Q: The target is the toxin CcdB from Alphaproteobacteria: MAQFDVYAPANGTALVVDIQSDVLDGLATRAVIPLVPLQAAPKPIIRLNPMMDVNGIAHSLMTDWMSAVPKSVLGQPVTNLAAHRDSIVSAVDMLVTGI

The starting antibody Fv, with its heavy (H:) and light (L:) chains each numbered sequentially: VH: QVQLQQSDAELVKPGASVKISCKASGYDFTYYFVHWVKQKPEQGLEWIGYILPGSDETKYNEKFKGKATLTADKSSSTAYMQLNSLTSEDSAVYFCKMGPESYWGQGTTLTVSS VL: DIVMTQSQKFMSTSLGNRVSVTCKASQNIRNQLAWFQQKPGQSPKTLIYSATTRASGVPDRFTGSGSGTDFTLTINNVQSEDLAEYFCQQSYSFPYTFGGGTKLEIK

In silico complex, binder last:
């Protein structure tokens, strides 16, 4: 499991992206952000909810819905969003610092 | 059902600009990224960049910054790529594509001749 | 930039055979790999995305495998219509990059 891996958790219906740093792999939980297809997503907040290219389909990064989940609920990754690293990090910075 | 219809082949002189169109039908244009790809017979395929028509968000391959400009017109479901300051190196077939299963336009041949 | 290498530029086979097209990434790209088919005079067509997922309408005889750095497109029971060039593409890091292609000839 690596940073920016995307999962379809067994106990949930939304995709999540794992944003936890790889240096923190030893923790029992992962910090995750839900990904909602754009057609079903709330109106995006600029910088906070950037659009992710999930195999060509636009998904809103729901940064304000960030949570921690046990590793055991994640399963196998379905894709990885490392290409979007800068946008994801910027959204997390917005959430945490407001800058 | 899904179609990406590109504009006709162009024959242009060095130094000119060209605007290639990609008209989408059969899906909601605003929810999918449109990618642009350059193909030369001996050099293969190069990714130029993408645009999300719903937000006008763009990303460019650094190699094509300043060469290519990507835009979209939501009302006509058409993506555009403008190529500036054309040289013989820009002679290629240009494709638009969308979706995870990748629907490709038919390609637009650009010939830059002196 | 991530370099995608298809070491075999040309392959030749007979109808009904199994062939494997390989693609190697210069760094770990997870499963962020697609395979495209381009027949002469046509636009590319997606065969496989996310390393192993067949695109809609692609026959079962096309399978993708691998993860990380080493990827394979396997064509079972090769048909005459499989005469084409095959490209891999990574989508792990911008800029997205393609392999140089492998031309498949059918004897």
């Amino acid at each position: 499991m690596a940073q920016f891996d995307v999962y379809a958790p067994a106990n949930g219906t939304a995709l999540v992206v794992d944003i936890q740093s790889d240096v923190l792999d030893g923790l029992a939980t992962r910090a995750v952000i839900p990904l909602v297809p754009l057609q079903a997503a709330p109106k995006p907040i600029i910088r906070l909810n950037p659009m992710m290219d999930v195999n060509g389909i636009a998904h809103s990064l729901m940064t304000d819905w960030m949570s921690a989940v046990p590793k055991s609920v994640l399963g196998q990754p379905v894709t990885n969003l490392a290409a979007h690293r800068d946008s994801i990090v910027s959204a997390v910075d917005m959430l945490v610092t407001g800058i | 059902q899904v179609q990406l219809q590109q504009s006709d082949a162009e024959l242009v002189k060095p130094g000119a600009s060209v605007k290639i169109s990609c008209k989408a039908s059969g899906y909601d244009f605003t929810y999918y990224f449109v990618h642009w790809v350059k193909q030369k017979p001996e050099q293969g395929l190069e990714w130029i960049g993408y645009i999300l028509p719903g937000s006008d968000e763009t990303k460019y391959n650094e190699k094509f910054k300043g060469k290519a400009t990507l835009t979209a017109d939501k009302s006509s479901s058409t993506a555009y790529m403008q190529l500036n300051s054309l040289t013989s190196e820009d002679s290629a077939v240009y494709f638009c594509k969308m979706g995870p299963e990748s629907y490709w336009g038919q390609g637009t041949t650009l010939t830059v001749s002196s | 930039d991530i370099v995608m290498t298809q070491s075999q530029k040309f392959m030749s086979t007979s109808l009904g055979n199994r062939v494997s097209v390989t693609c190697k990434a210069s760094q770990n790209i997870r499963n962020q790999l697609a395979w495209f088919q381009q027949k002469p005079g046509q636009s590319p067509k997606t065969l496989i995305y996310s390393a192993t997922t067949r695109a809609s309408g692609v026959p079962d005889r096309f399978t993708g495998s691998g993860s990380g750095t080493d990827f394979t497109l396997t064509i079972n029971n090769v048909q005459s219509e499989d005469l084409a060039e095959y490209f891999c593409q990574q989508s792990y890091s911008f800029p997205y990059t393609f392999g140089g292609g492998t031309k498949l000839e059918i004897k």

A: The structures here are generated by a model, and every effect on binding is predicted from them rather than measured.

Q: Assume H:Tyr50→Ser is introduced. Is binding predicted to drop?

A: No, it's predicted to stay level. This CDR-H2 tyrosine only grazes target Asp53 and His84, and serine makes no lasting contact, so the ring probably contributes little. The starting sequence remains the working design.

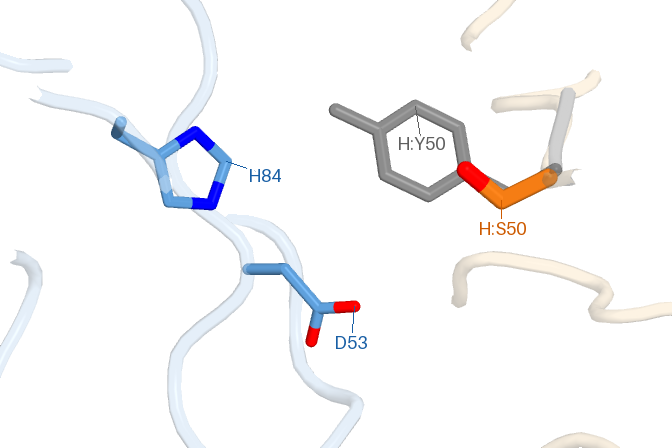
H:Tyr50→Ser beside target Asp53 and His84, with the old side chain gray, the new one orange and the target's residues blue. The close-ups each come from a single predicted structure, whose polar contacts are dashed; only those that persist from model to model count as bonds in the text.

Q: Should I expect L:Tyr92→Arg to leave binding intact, or change it?

A: Expect a change for the worse. In CDR-L3, tyrosine rests against target Ala82 and forms a backbone-to-backbone hydrogen bond with target Ala83. Arginine keeps both and adds a hydrogen bond to target Asn80, but L:Gln32 loses its bond to target Thr79. The new bond may come at a neighbor's expense. Tyrosine stays.

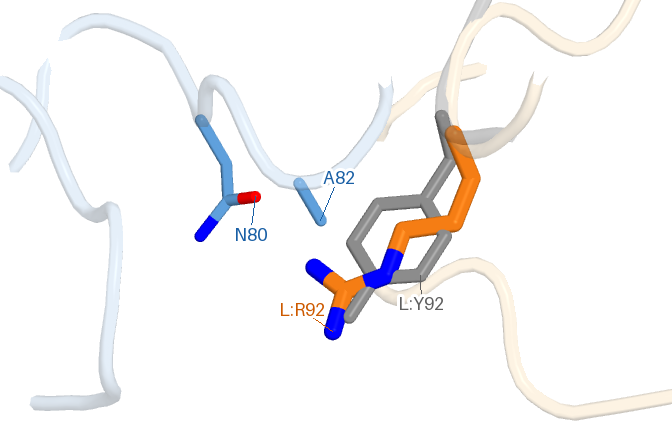
L:Tyr92→Arg with target Asn80 and Ala82.

Q: Say whether H:Tyr31→Met + L:Arg30→Ala hurts or helps.

A: It's predicted to hurt. In CDR-H1, methionine preserves the tyrosine's contacts with Leu38 and Gln39 in a target helix, along with the backbone bond to target Ala58. In CDR-L1, alanine gives up the arginine's salt bridge to target Asp5. That lost charge pair is the likelier cause, though the swaps come together and either could matter. Neither is kept.

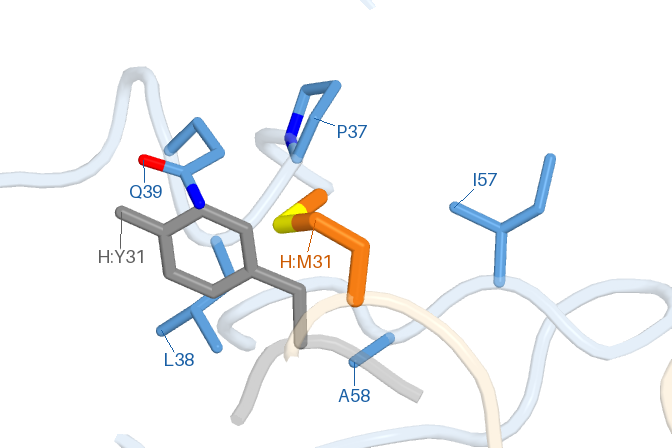
H:Tyr31→Met among target Pro37, Leu38, Gln39, Ile57 and Ala58.

Q: Does H:Pro100→Tyr confer improved recognition of the target?

A: No; predicted recognition is unaffected. The CDR-H3 proline lies against target Asn55 and Ile57, and tyrosine meets the same pair. The larger ring seems to fit without finding anything more to hold, so proline stays.

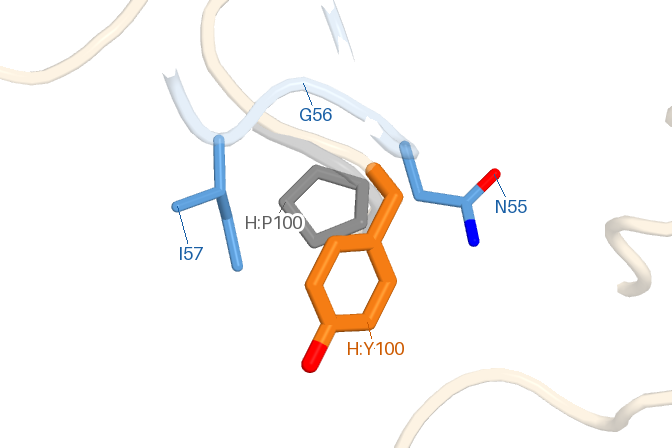
H:Pro100→Tyr near target Asn55, Gly56 and Ile57.

Q: Tell me whether H:Pro100→Ile affects binding.

A: It doesn't appear to in the model. Isoleucine keeps the contact with target Asn55 and loses the one with Ile57, which suggests that contact is dispensable at this position. The working design is unchanged.

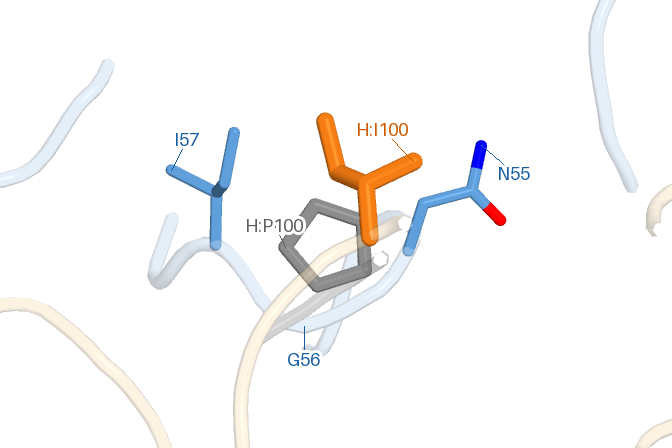
H:Pro100→Ile near target Asn55, Gly56 and Ile57.

Q: Assume H:Gly54→Ala is introduced. Is binding predicted to drop?

A: No, it's predicted to rise. The CDR-H2 glycine has no steady contact, while alanine's methyl group just reaches target Leu38. A little nonpolar contact may help, and alanine also restricts backbone motion, which could steady the loop. H:Ala54 joins the working design.

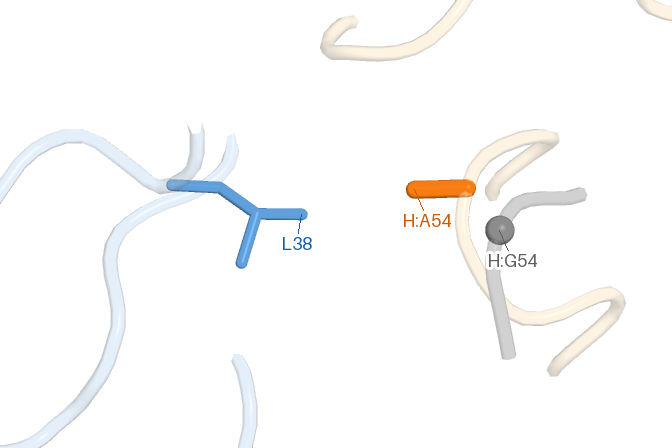
H:Gly54→Ala beside target Leu38.

Q: Should I expect L:Tyr92→Ser to leave binding intact, or change it?

A: Expect it to change for the worse. The backbone bond to target Ala83 survives, but serine no longer covers target Ala82, and L:Arg30 loses its salt bridge to target Asp5. The ring may both supply contact and help position the neighboring CDR-L1. Tyrosine is retained.

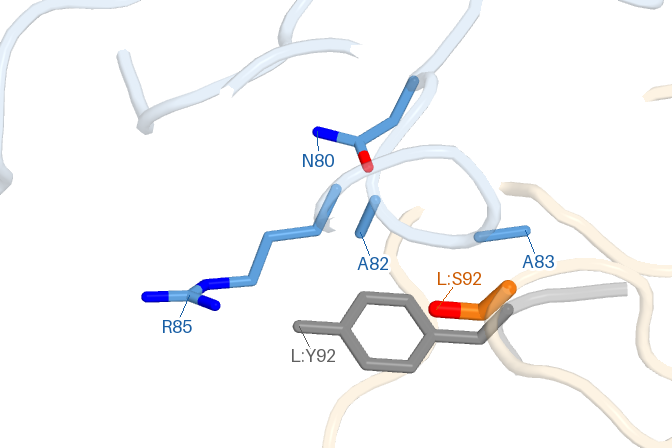
L:Tyr92→Ser with target Asn80, Ala82, Ala83 and Arg85.

Q: Say whether H:Tyr31→Trp hurts or helps.

A: It hurts, according to the prediction. Tryptophan sits against target Leu38 and Gln39 and keeps the backbone bond to target Ala58, just as tyrosine does, so the contacts don't explain the loss. The swap is dropped.

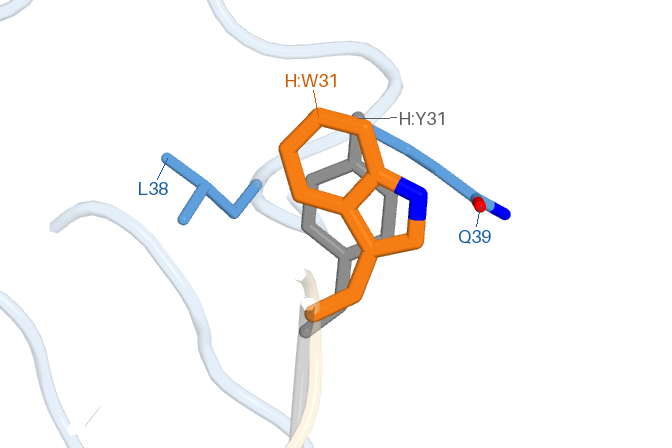
H:Tyr31→Trp against target Leu38 and Gln39.

Q: Does H:Phe33→Glu + L:Ser50→Leu confer improved recognition?

A: No, predicted recognition worsens sharply. In the working design, the CDR-H1 phenylalanine nestles against target Met52, Asp53 and Ala58, and its backbone bonds to target Gly56. The CDR-L2 serine only brushes target Asn55, Val78 and Thr79.

After the swaps the model cannot place the antibody reliably, so the new contacts are unknown. Glutamate would put a negative charge near target Asp53, and leucine might crowd its surroundings, but these are guesses and the two effects can't be separated. Both swaps are discarded.

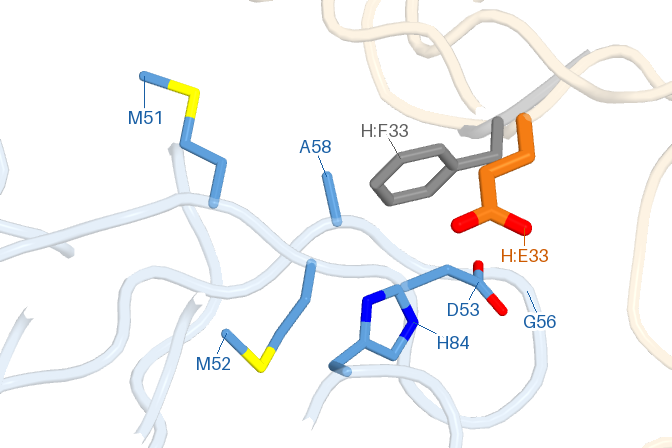
H:Phe33→Glu with target Met51, Met52, Asp53, Gly56, Ala58 and His84.

Q: Tell me whether H:Tyr32→Trp + L:Tyr92→Val affects binding.

A: It seems to: predicted binding weakens greatly. In CDR-H1, tryptophan keeps the tyrosine's contact with target Ile57. Valine holds the backbone bond to target Ala83 but loses target Ala82, as serine did. That makes the valine a suspect, although the bulkier tryptophan may share the blame. Both tyrosines stay.

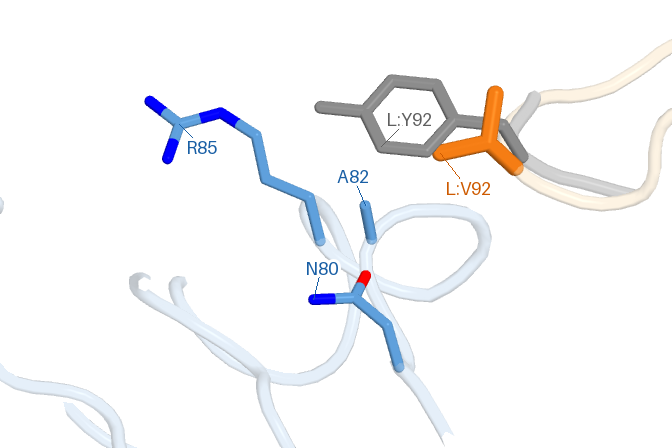
L:Tyr92→Val with target Asn80, Ala82 and Arg85.

Q: Assume H:Ser55→Asn is introduced. Is binding predicted to drop?

A: No, it's predicted to rise. Serine at this CDR-H2 position has no regular partner, whereas the longer asparagine lightly touches Met51 on a target strand. The extra reach may help, though so faint a contact is only a partial explanation. H:Asn55 is carried forward alongside H:Ala54.

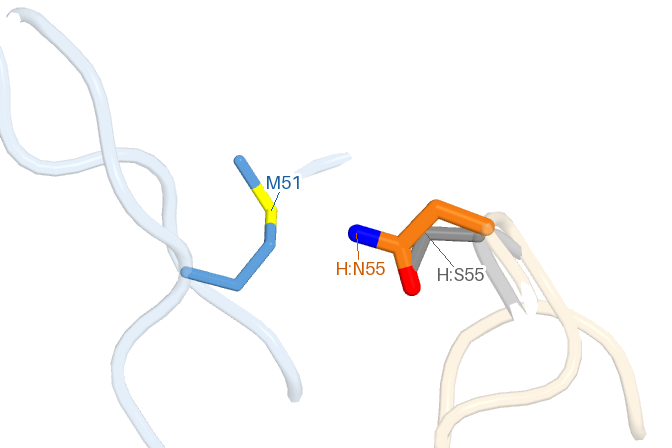
H:Ser55→Asn beside target Met51.

Q: Should I expect L:Tyr92→Asn + L:Tyr96→Asp to leave binding intact, or change it?

A: Expect a large change for the worse. Asparagine keeps the backbone bond to target Ala83 but loses target Ala82. Aspartate, also in CDR-L3, gives up the tyrosine's faint contact with target Ala83. Meanwhile L:Arg30 shifts onto target Ala82, abandoning target Ala2 and the salt bridge to Asp5.

The salt bridge also breaks with serine at L:92, which fits the idea that a large side chain there supports the arginine. The aspartate's own share is unknown, and neither swap is adopted.

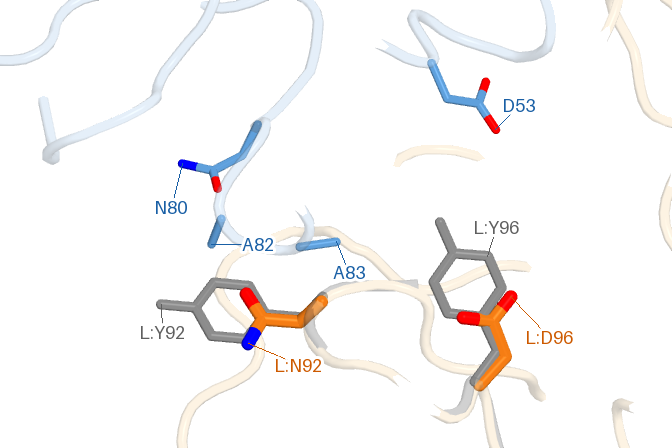
L:Tyr92→Asn + L:Tyr96→Asp with target Asp53, Asn80, Ala82 and Ala83.

Q: Say whether H:Glu57→Phe hurts or helps.

A: It's predicted to hurt badly. The CDR-H2 glutamate only skims target Met51. An aromatic ring might seem a good partner for methionine, but phenylalanine makes no steady contact, and L:Tyr49 loses its contact with target Asn55. These small changes don't account for so large a drop. Glutamate stays.

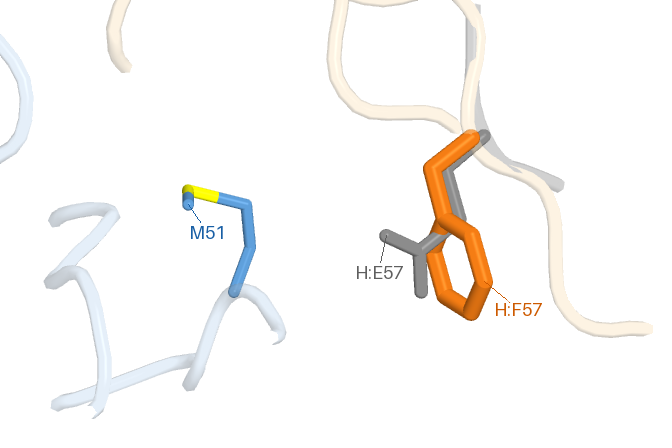
H:Glu57→Phe near target Met51.

Q: Does H:Pro100→Thr confer improved recognition?

A: No; it is predicted to stay about the same. In the current working design, proline rests on target Ile57. Threonine instead lies against target Asn55 and hydrogen-bonds to it, with bonds reaching the backbone of both Asn55 and Gly56. L:Tyr49, however, loses its contact with that asparagine. The gains and losses may cancel, especially since polar groups must shed water to pair up. Proline remains.

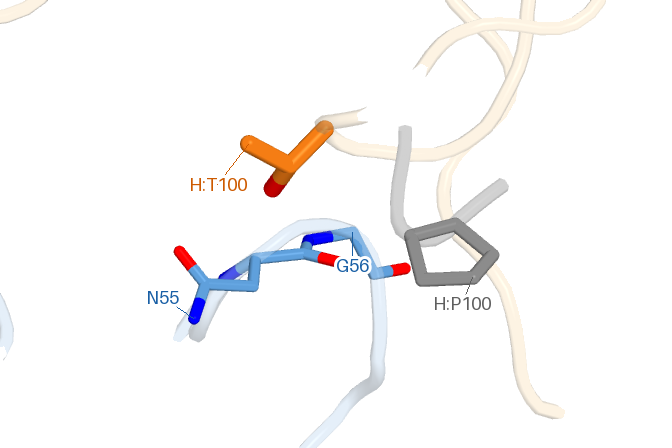
H:Pro100→Thr with target Asn55 and Gly56, the old binder laid onto the new pose.

Q: Tell me whether H:Pro100→Ser affects binding.

A: It doesn't appear to in the prediction. Serine trades the contact with target Ile57 for one with Asn55. With aromatic, branched and small polar side chains all faring alike, this position looks tolerant. The working design keeps proline.

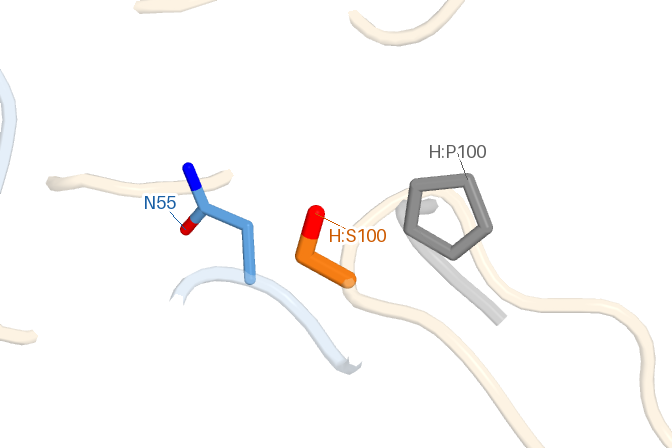
H:Pro100→Ser beside target Asn55, the old binder laid onto the new pose.

Q: Assume L:Asn31→Met + L:Tyr49→His is introduced. Is binding predicted to drop?

A: No, it's predicted to rise. The CDR-L1 asparagine only grazes target Val78, Thr79 and Asn80, while methionine settles against Pro77, Thr79 and Asn80. Its long, flexible, nonpolar side chain plausibly suits the proline ring and the adjoining strand. In the framework, histidine makes a lighter contact with target Asn55 than tyrosine did. Methionine looks the likelier contributor, but this step alone can't separate them. Both enter the working design.

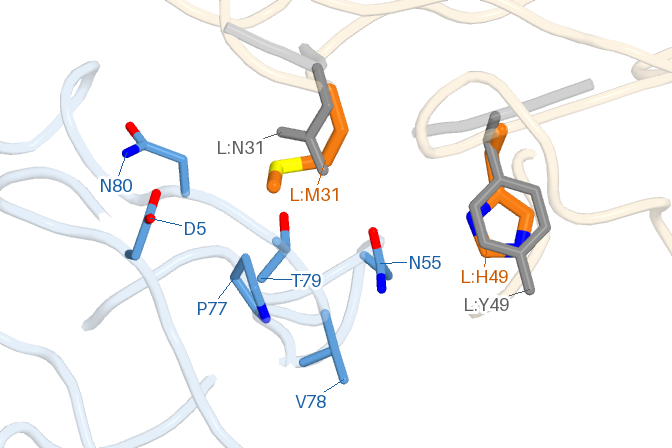
L:Asn31→Met + L:Tyr49→His with target Asp5, Asn55, Pro77, Val78, Thr79 and Asn80.

Q: Should I expect L:Met31→Asn to leave binding intact, or change it?

A: Expect a change for the worse. Asparagine returns to brushing target Val78, Thr79 and Asn80, the contact with target Pro77 disappears, and H:Pro100 comes away from target Ile57. Because L:His49 is still present, this isolates a predicted benefit from methionine, which stays. The histidine's own effect remains unresolved.

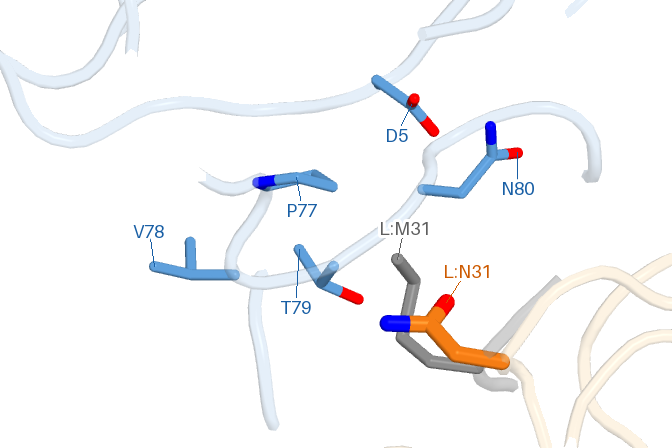
L:Met31→Asn with target Asp5, Pro77, Val78, Thr79 and Asn80.

Q: Which design comes out best overall?

A: The one carrying H:Gly54→Ala + H:Ser55→Asn + L:Asn31→Met + L:Tyr49→His. It is predicted to bind far better than the start, and its interface is modelled with confidence.

Its sequence is: VH: QVQLQQSDAELVKPGASVKISCKASGYDFTYYFVHWVKQKPEQGLEWIGYILPANDETKYNEKFKGKATLTADKSSSTAYMQLNSLTSEDSAVYFCKMGPESYWGQGTTLTVSS VL: DIVMTQSQKFMSTSLGNRVSVTCKASQNIRMQLAWFQQKPGQSPKTLIHSATTRASGVPDRFTGSGSGTDFTLTINNVQSEDLAEYFCQQSYSFPYTFGGGTKLEIK

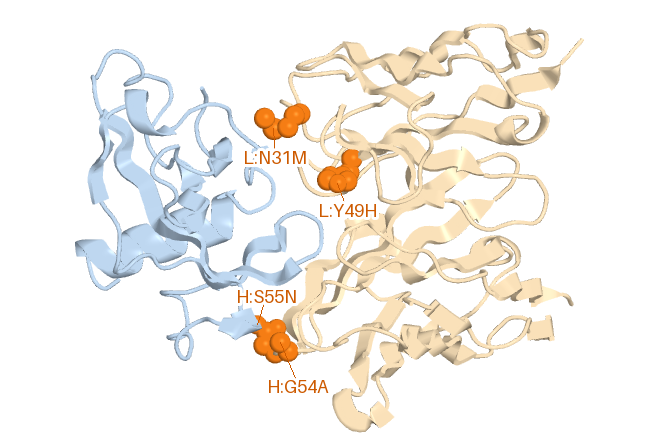
The whole final complex, with the target pale blue, the binder pale orange and the side chains that differ from the start as orange spheres.

Q: What does this target want from a binder?

A: On the heavy chain, the predictions favor keeping the aromatic run in CDR-H1: H:Tyr31 against target Leu38 and Gln39, H:Tyr32 against target Ile57, and H:Phe33 over target Met51, Met52, Asp53 and Ala58. Backbone bonds to target Gly56 and Ala58 accompany these contacts. H:His35 bonds to target Asp53 and H:Leu52 covers target Met51 and Ala58, though neither is varied here. At the edge, they favor modest additions, alanine at H:54 and asparagine at H:55, while H:50 accepts serine and H:100 accepts varied uncharged side chains.

On the light chain, they favor a positive L:Arg30 facing target Asp5, a long nonpolar L:Met31 reaching target Pro77, and tyrosine at L:92 against target Asn80 and Ala82. The unvaried L:Gln32 hydrogen-bonds to target Thr79 and Asn80, and L:Phe94, also unvaried, rests on target Ala83.

They disfavor replacing L:Tyr92, enlarging H:Tyr31 to tryptophan and putting phenylalanine at H:57. Removing L:Arg30, placing an acid at H:33 or L:96, and adding bulk at H:32 or L:50 also look risky, though that evidence comes only from paired swaps. Extra hydrogen bonds bring no predicted gain in the steps where they displace existing contacts.